# Side-chain swaps in a minibinder for a plant TH1 domain-containing protein

The target, a TH1 domain-containing protein from land plants (Embryophyta), possibly one domain of it: MMGRNPERRRRVELQVPVKDRVRDSKENDDSQGEAIANKNNNNNNNKVLQGSGSMVMSMATETQEPFMGMKVRRRTSLYRQYQGDYIDAKSNQIILKLLEKQGDRQVLFADNIVKVNSEGKIKRQVLLISDVAVYILDAQWGNLKHRIGLKAIEKVCLSTLSDNFFAIIVPTEYDTLLASTRKTEIVTVLVEAMKKLRDNPLEVVFSNRFEYYVGSDSVREVFFEEAEGGVKTRIVQKTN

The starting binder, 71 residues long: MIVYVNLEIPVTLPSGKEEIITRRISIDIDLEEFELKPDPLEIYTFTERVEDDDGEVYVSTMVIFRFVEDE

Predicted starting complex, target first:
């Protein structure tokens, strides 16, 4: 009978945006430096909230920060329509060449976004929606990570709570879990773009529990529940 | 086990003024349950609303909890 040595201890590691983490328990002290210090920049870049969302997102290249960003509503914007392009993607020559090569004709939405990758790591990337496809690009705009034809999207899943997560379900490929402070605009853009491409509407599902397929026969469950002051999102991988 | 974290979140208000928002999080974690699950990930999403005469800012923050081996 193979038993594991109970001497091995596990602890919760907290990723925070600033150096000023304060803990009241001894276990906070135990985790303060070891795991963070030993990880690559992805895990040790806990300054996700140091930058305003605009500054960090515009300068973010290789850092992986769990910060989702800021959304500013000025008093003079009471009746503003959705802006669509928040990163000036329409003036980016790399983006323009990519869209031309694919035959896409216009940018409907573009902004920085957070992605949960297949390894469970939080990545900052770019989401771009054209008239025919969704593009996920790395933060430096030089590497296309994923192109999803709009017609291949079966549904979009969201919680009923105030988190920022949503999943794009693509049965012919794999699903993607994303987070954005602009998720309502994103879903609206997808729904309207889909109407122009096919007769059946895009399905939008609200559930505080859903599954998504990350590829390699791997399925994750996502659970949402209200927690003091926010929303707790739990993501677990189903065992084989 | 209960974990307490104080966060300091820098914000640029609509007026251009910079502020720091402080948030305290208390989370009760069942370590025994986490030992039974492969690679669990818990993410807390908070949205703070800060305003001035020129408008309002919503700041969304994610806090991630992971299991690590104590080495």
């Amino acid at each position: 009978m193979m038993g594991r040595n109970p001497e091995r201890r596990r602890r919760v590691e907290l990723q925070v945006p600033v150096k000023d983490r304060v803990r009241d328990s001894k276990e906070n002290d135990d985790s303060q430096g070891e795991a963070i210090a030993n990880k690559n920049n992805n895990n040790n870049n806990n300054k996700v909230l140091q930058g305003s969302g605009s500054m960090v997102m515009s300068m973010a290249t290789e850092t992986q920060e769990p910060f989702m960003g800021m959304k500013v509503r000025r008093r003079t914007s009471l009746y503003r329509q959705y802006q669509g392009d928040y990163i000036d993607a329409k003036s980016n020559q790399i983006i323009l060449k990519l869209l031309e090569k694919q035959g896409d004709r216009q940018v409907l939405f573009a902004d920085n976004i957070v992605k949960v990758n297949s390894e469970g790591k939080i990545k900052r990337q770019v989401l771009l929606i054209s008239d025919v496809a969704v593009y996920i690009l790395d933060a430096q705009w030089g590497n296309l990570k994923h192109r999803i034809g709009l017609k291949a999207i079966e549904k979009v899943c969201l919680s009923t709570l105030s988190d920022n997560f949503f999943a794009i379900i693509v049965p012919t490929e794999y699903d993607t879990l994303l987070a954005s402070t602009r998720k309502t605009e994103i879903v609206t853009v997808l729904v309207e773009a889909m109407k122009k491409l096919r007769d059946n509407p895009l399905e939008v599902v609200f559930s505080n529990r859903f599954e998504y397929y990350v590829g390699s026969d791997s399925v994750r469950e996502v659970f949402f529940e209200e927690a003091e002051g926010g929303v707790k999102t739990r993501i677990v991988q189903k065992t084989n | 086990m209960i974990v307490y974290v104080n966060l300091e979140i820098p914000v640029t208000l609509p007026s251009g003024k910079e502020e720091i928002i402080t948030r305290r999080i208390s989370i009760d974690i069942d370590l025994e349950e986490f030992e039974l699950k492969p690679d669990p990930l818990e993410i807390y999403t908070f949205t703070e609303r800060v305003e001035d005469d020129d408008g309002e800012v919503y700041v969304s923050t994610m806090v991630i909890f992971r299991f690590v081996e104590d080495e």

The binder's third strand initially pairs with target Val231 to Ile235. Its fourth runs along target Arg11 to Gln15 and the loop from Phe67 to Arg75. Every structure here is predicted, and every verdict on binding is computed from those models rather than measured.

Each candidate is built from, and compared with, the working design, meaning the best so far.

## 1. How does p.Tyr44Leu + p.Asp53Met + p.Glu71Ala fare?

It is strongly disfavored by the calculation. Binder Tyr44 originally rests against target Ala227 and Lys232, binder Asp53 makes a backbone hydrogen bond to target Arg75, and binder Glu71 has no lasting contact. The candidate cannot be placed reliably, so no single swap can be blamed.

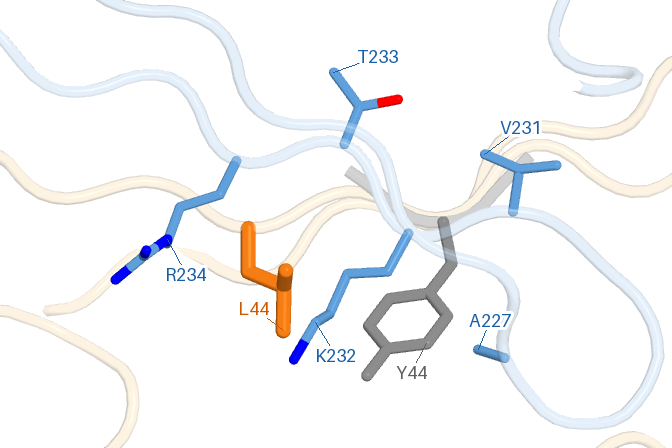
The p.Tyr44Leu swap overlaid on the earlier pose, with the old side chain gray, the new one orange, and target residues including Ala227 and Lys232 blue. In every panel, a dashed line is a polar contact in that particular model; some don't hold up in repeat predictions, and the text doesn't count them.

## 2. What comes of p.Asp39Glu + p.Asp52Glu + p.Arg66Leu?

This candidate comes out far behind in the prediction. Beforehand, binder Asp39 grazes target Ile235, while binder Asp52 and Arg66 make backbone hydrogen bonds with target Arg75 and Glu13, respectively. Such bonds could survive a swap, and without a dependable new pose the cause stays unclear.

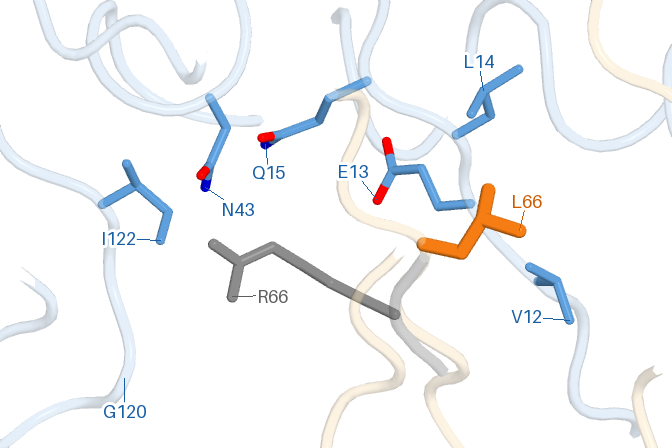
The p.Arg66Leu swap overlaid on the earlier pose, near target Glu13 and Gln15.

## 3. What does p.Glu35Tyr + p.Leu41Phe do?

The pair is predicted to be damaging. Binder position 35 only brushes target Arg10 either way. Binder Phe41, on the third strand, retains leucine's contacts with target Ile235 and also reaches Val116 and Gly120. However, the binder shifts, losing hydrogen bonds to target Gly69 and Arg75. The ring's bulk may be responsible.

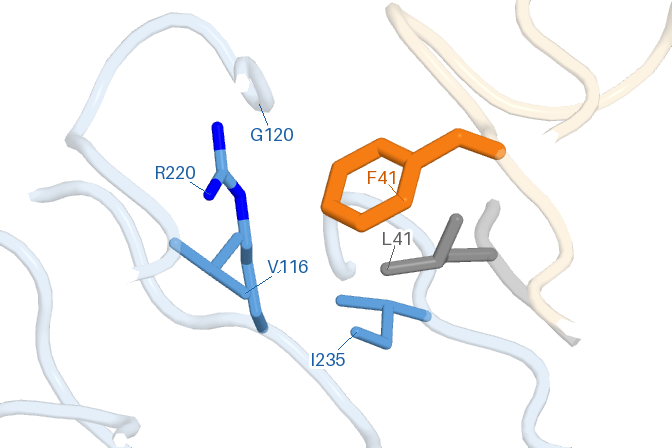
The p.Leu41Phe swap beside target Val116, Gly120 and Ile235.

## 4. How is p.Glu42Tyr judged?

The calculation favors it, and it becomes the working design. Both side chains lie against target Lys232 and Arg234, but an aromatic ring may cover their long hydrocarbon stems better. Elsewhere, the binder gains contacts with target Val56 and Gln64 and loses one with Gly229.

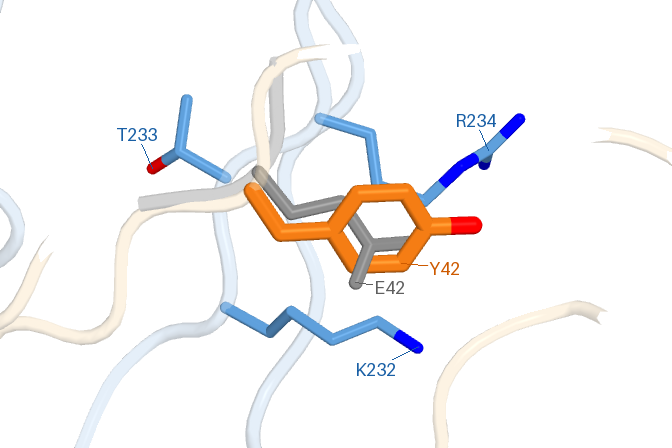
The p.Glu42Tyr swap beside target Lys232 and Arg234.

## 5. Where does p.Thr45Leu + p.Met62Leu + p.Val63Tyr land?

It lands far behind in the prediction. In the working design, binder Thr45 touches target Met68 and pairs with Val231. Binder Met62 nestles against target Phe67, Met68 and Phe165, and binder Val63 against target Leu14. Reshaping these spots together may spoil the fit, but no trustworthy pose emerges to show how.

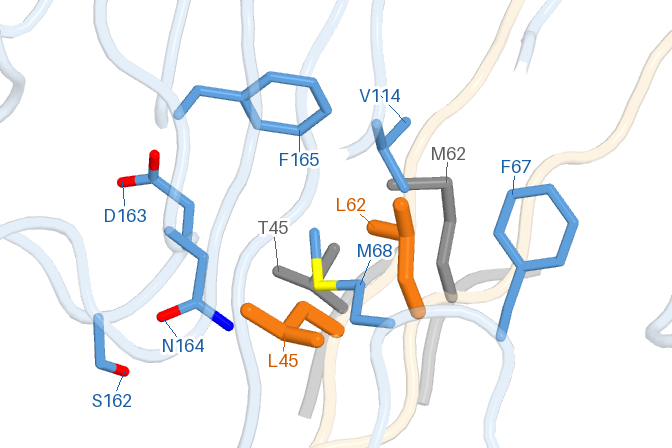
The p.Met62Leu and p.Thr45Leu swaps overlaid on the earlier pose, near target Phe67, Met68 and Phe165.

## 6. What happens with p.Val3Leu + p.Tyr58Glu?

It comes out ahead in the prediction, and both swaps are kept. Binder Val3 scarcely reaches target Met57, whereas the longer leucine packs against it and Val12. On the fourth strand, binder position 58 moves its backbone pairing from target Lys71 to Arg73, and the glutamate adds a salt bridge there. The pose shifts and the Val56 and Gln64 contacts disappear. Either swap could supply the gain.

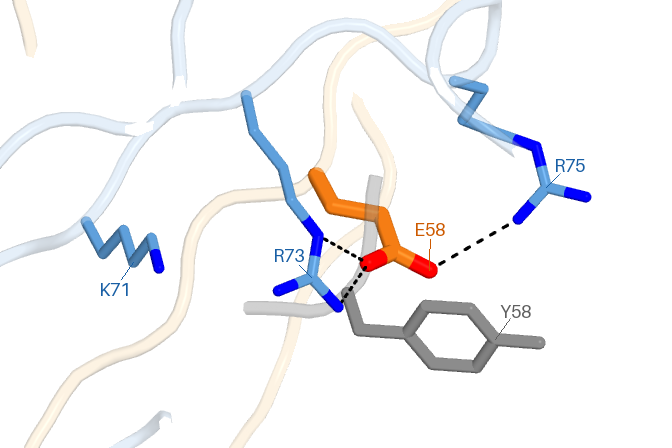
The p.Tyr58Glu swap beside target Lys71, Arg73 and Arg75.

## 7. How does p.Leu31Phe + p.Glu33Ala + p.Leu41Phe compare?

The calculation heavily disfavors it, and yields no reliable placement. Previously, binder Leu31 touches target Met55, binder Glu33 forms a salt bridge with target Arg234, and binder Leu41 sits against target Ile122 and Ile235. Alanine cannot make that bridge, and the rings may crowd their neighbors, but these effects cannot be separated.

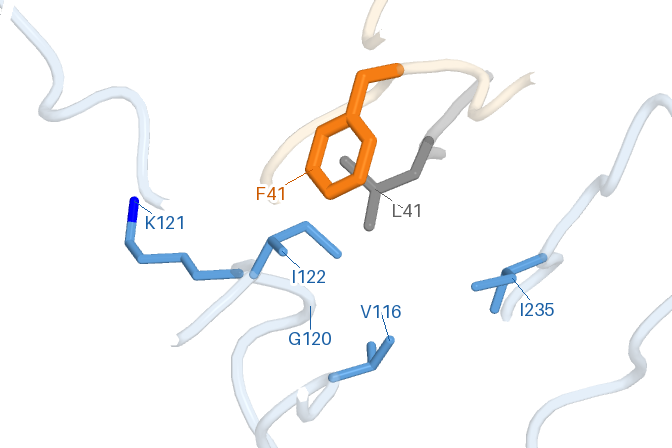
The p.Leu41Phe swap near target Gly120, Ile122 and Ile235.

## 8. What is the effect of p.Leu41Phe + p.Tyr44Lys?

It is predicted to be very damaging. Binder Phe41 keeps target Ile235 but trades Ile122 for Gly120. Binder Lys44 preserves tyrosine's hydrogen bond to the target Glu228 backbone and its Gly230 contact, yet loses Val231 and Lys232. A positive charge may suit the neighborhood of Lys232 poorly, though either swap could be at fault.

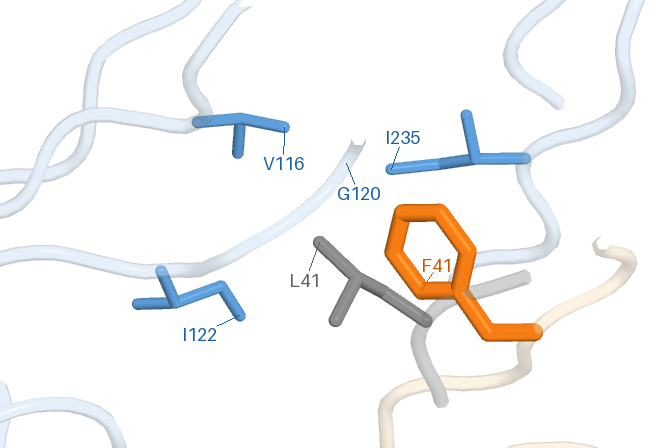
The p.Leu41Phe swap among target Val116, Gly120, Ile122 and Ile235.

## 9. What does p.Met62Glu bring?

The calculation puts it far behind. Binder Met62 lies against target Met68 and Phe165. Glutamate keeps the former and hydrogen-bonds to target Asn164, but leaves Phe165. The new bond probably cannot repay the cost of putting a charge in a greasy patch.

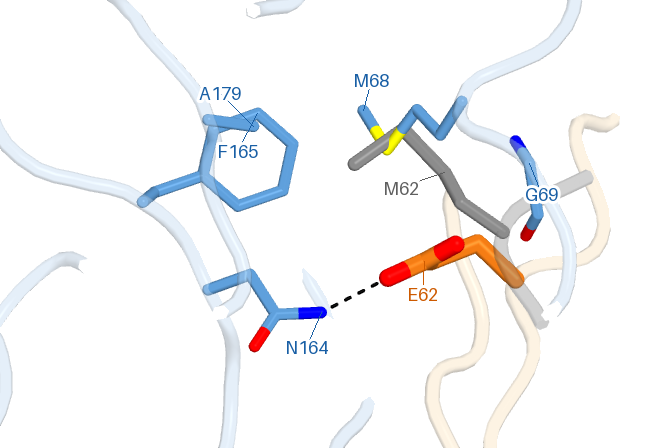
The p.Met62Glu swap beside target Met68, Asn164 and Phe165.

## 10. How does p.Thr45Asn turn out?

It is predicted to be tolerated, with essentially no change, and is not adopted. Binder Asn45 loses threonine's contact with target Asp163 but keeps the backbone pairing with Val231. As the pose shifts, binder Pro14 meets target Arg74. The pairing may matter more here than threonine's packing.

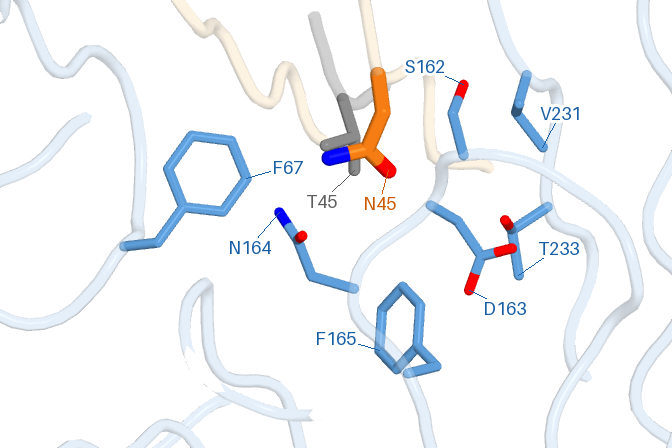
The p.Thr45Asn swap near target Asp163 and Val231.

## 11. What follows from p.Tyr4Leu + p.Glu8Gln + p.Val68Gln?

The candidate is sharply disfavored by the calculation. Binder positions 4 and 8 make little or no target contact before or after. Binder Val68 pairs with target Arg11 and packs against it and Glu13, while glutamine hardly touches either. Losing a strand-favoring valine is a plausible cause, though not an isolated one.

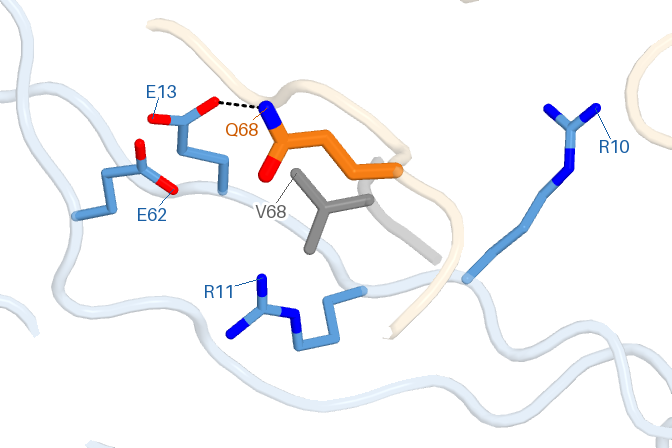
The p.Val68Gln swap near target Arg11 and Glu13.

## 12. Where does p.Val11Ala + p.Glu56Ala stand?

It falls far behind in the prediction. Shortening binder Val11 nearly removes its contact with target Met70. Binder Ala56 loses glutamate's salt bridge to target Arg75, and its backbone pairs with Arg73 instead of Arg75. Both swaps plausibly loosen the hold on this loop.

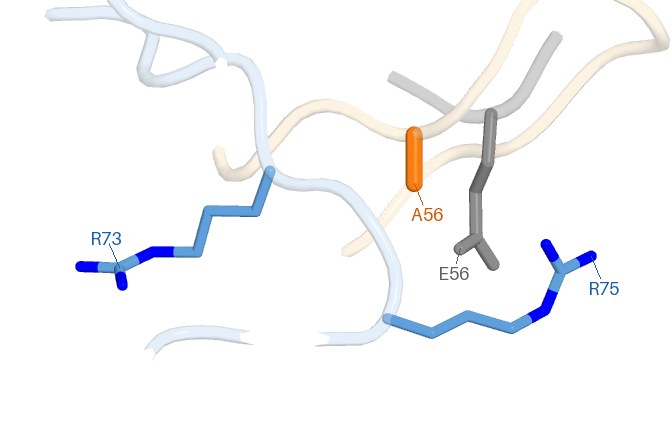
The p.Glu56Ala swap near target Arg73 and Arg75.

## 13. How is p.Leu36Val + p.Ile43Asp rated?

It is predicted to be severely damaging. Binder Leu36 reaches target Gln237 and Thr239, but the shorter valine holds neither. Binder Asp43 retains isoleucine's backbone pairing with target Thr233 and adds a hydrogen bond to it. However, it puts a charge against target Phe165, and the pose shifts. That mismatch may contribute alongside the lost packing.

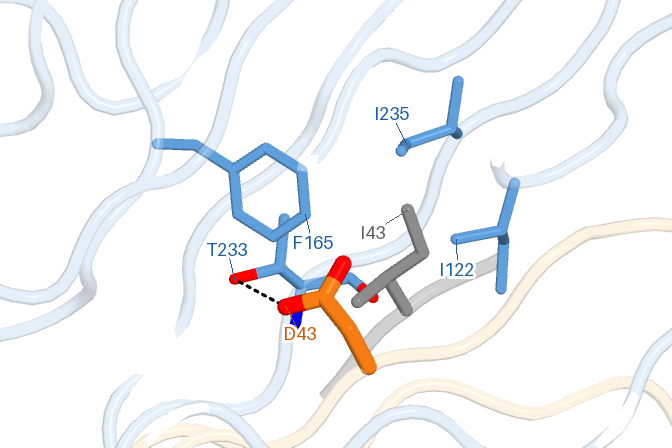
The p.Ile43Asp swap beside target Phe165 and Thr233.

## 14. What comes of p.Glu32Asp + p.Tyr44Phe + p.Asp70Glu?

The trio is predicted to be advantageous and enters the working design. Binder position 32 has no lasting target contact either way. Binder Phe44 gives up the hydrogen bond to target Glu228 but adds Ala227 and Gly229 to its packing against Gly230, Val231 and Lys232. Binder Glu70 exchanges a salt bridge with target Arg11 for backbone pairing with Arg9, and touches both. Binder Arg24 also gains a salt bridge to target Glu228. Broader packing may help, but the credit cannot be divided.

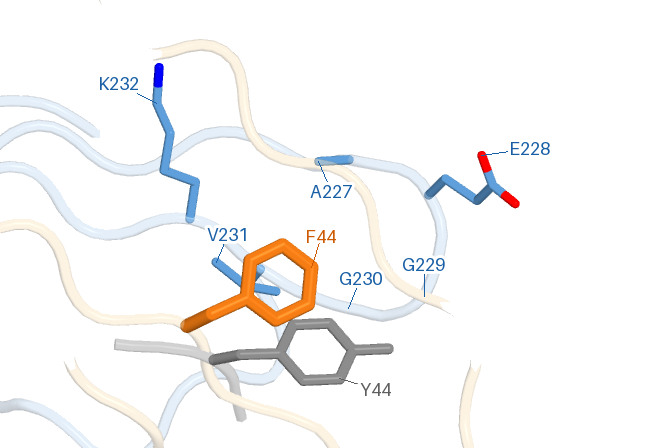
The p.Tyr44Phe swap against target Ala227 through Lys232.

## 15. What does p.Glu35Leu do?

It is strongly disfavored by the calculation. Binder Glu35, in the helix, only skims target Arg4, and leucine makes no lasting contact. These local contacts do not explain the result. Farther away, binder Arg24 loses its salt bridge and binder Ser26 its backbone pairing, both with target Glu228.

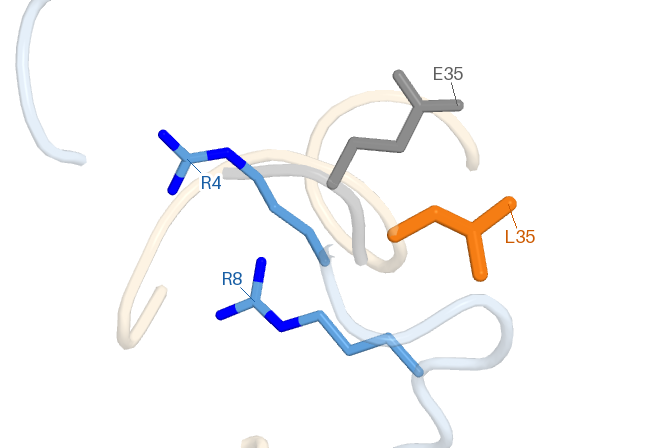
The p.Glu35Leu swap near target Arg4 and Arg8.

## Which design leads, and what does the target want?

Candidate 14 is the overall best, far ahead of the start in the prediction and with a confidently modelled interface. It carries p.Val3Leu + p.Glu32Asp + p.Glu42Tyr + p.Tyr44Phe + p.Tyr58Glu + p.Asp70Glu.

Its sequence: MILYVNLEIPVTLPSGKEEIITRRISIDIDLDEFELKPDPLYIFTFTERVEDDDGEVEVSTMVIFRFVEEE

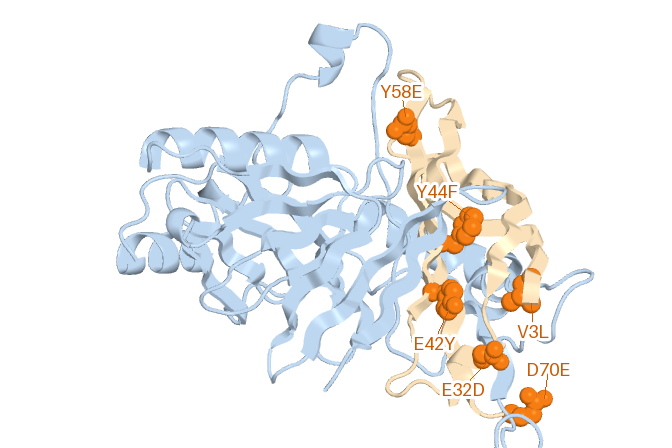
The final complex, with the target pale blue, the binder pale orange, and side chains that differ from the start as orange spheres.

The predictions favor a binder anchored by backbone pairing: binder positions 41, 43 and 45 with target Ile235, Thr233 and Val231, and binder positions 64, 66, 68 and 70 with target Gln15, Glu13, Arg11 and Arg9.

They favor nonpolar binder side chains at 43 and 62 against target Phe165, and tyrosine at 42 over target Lys232 and Arg234. With evidence only from combined swaps, they also favor binder Leu3, Leu41, Phe44 and Val68 for packing, and binder Glu33 and Glu58 opposite target Arg234 and Arg73. Binder position 45 accepts threonine or asparagine.

The clearest things to avoid in the binder are glutamate at 62 and leucine at 35, each strongly disfavored alone. Phenylalanine at 41, charges at 43 or 44, and alanines at 11 and 56 appear only in disfavored combinations, so they warrant caution.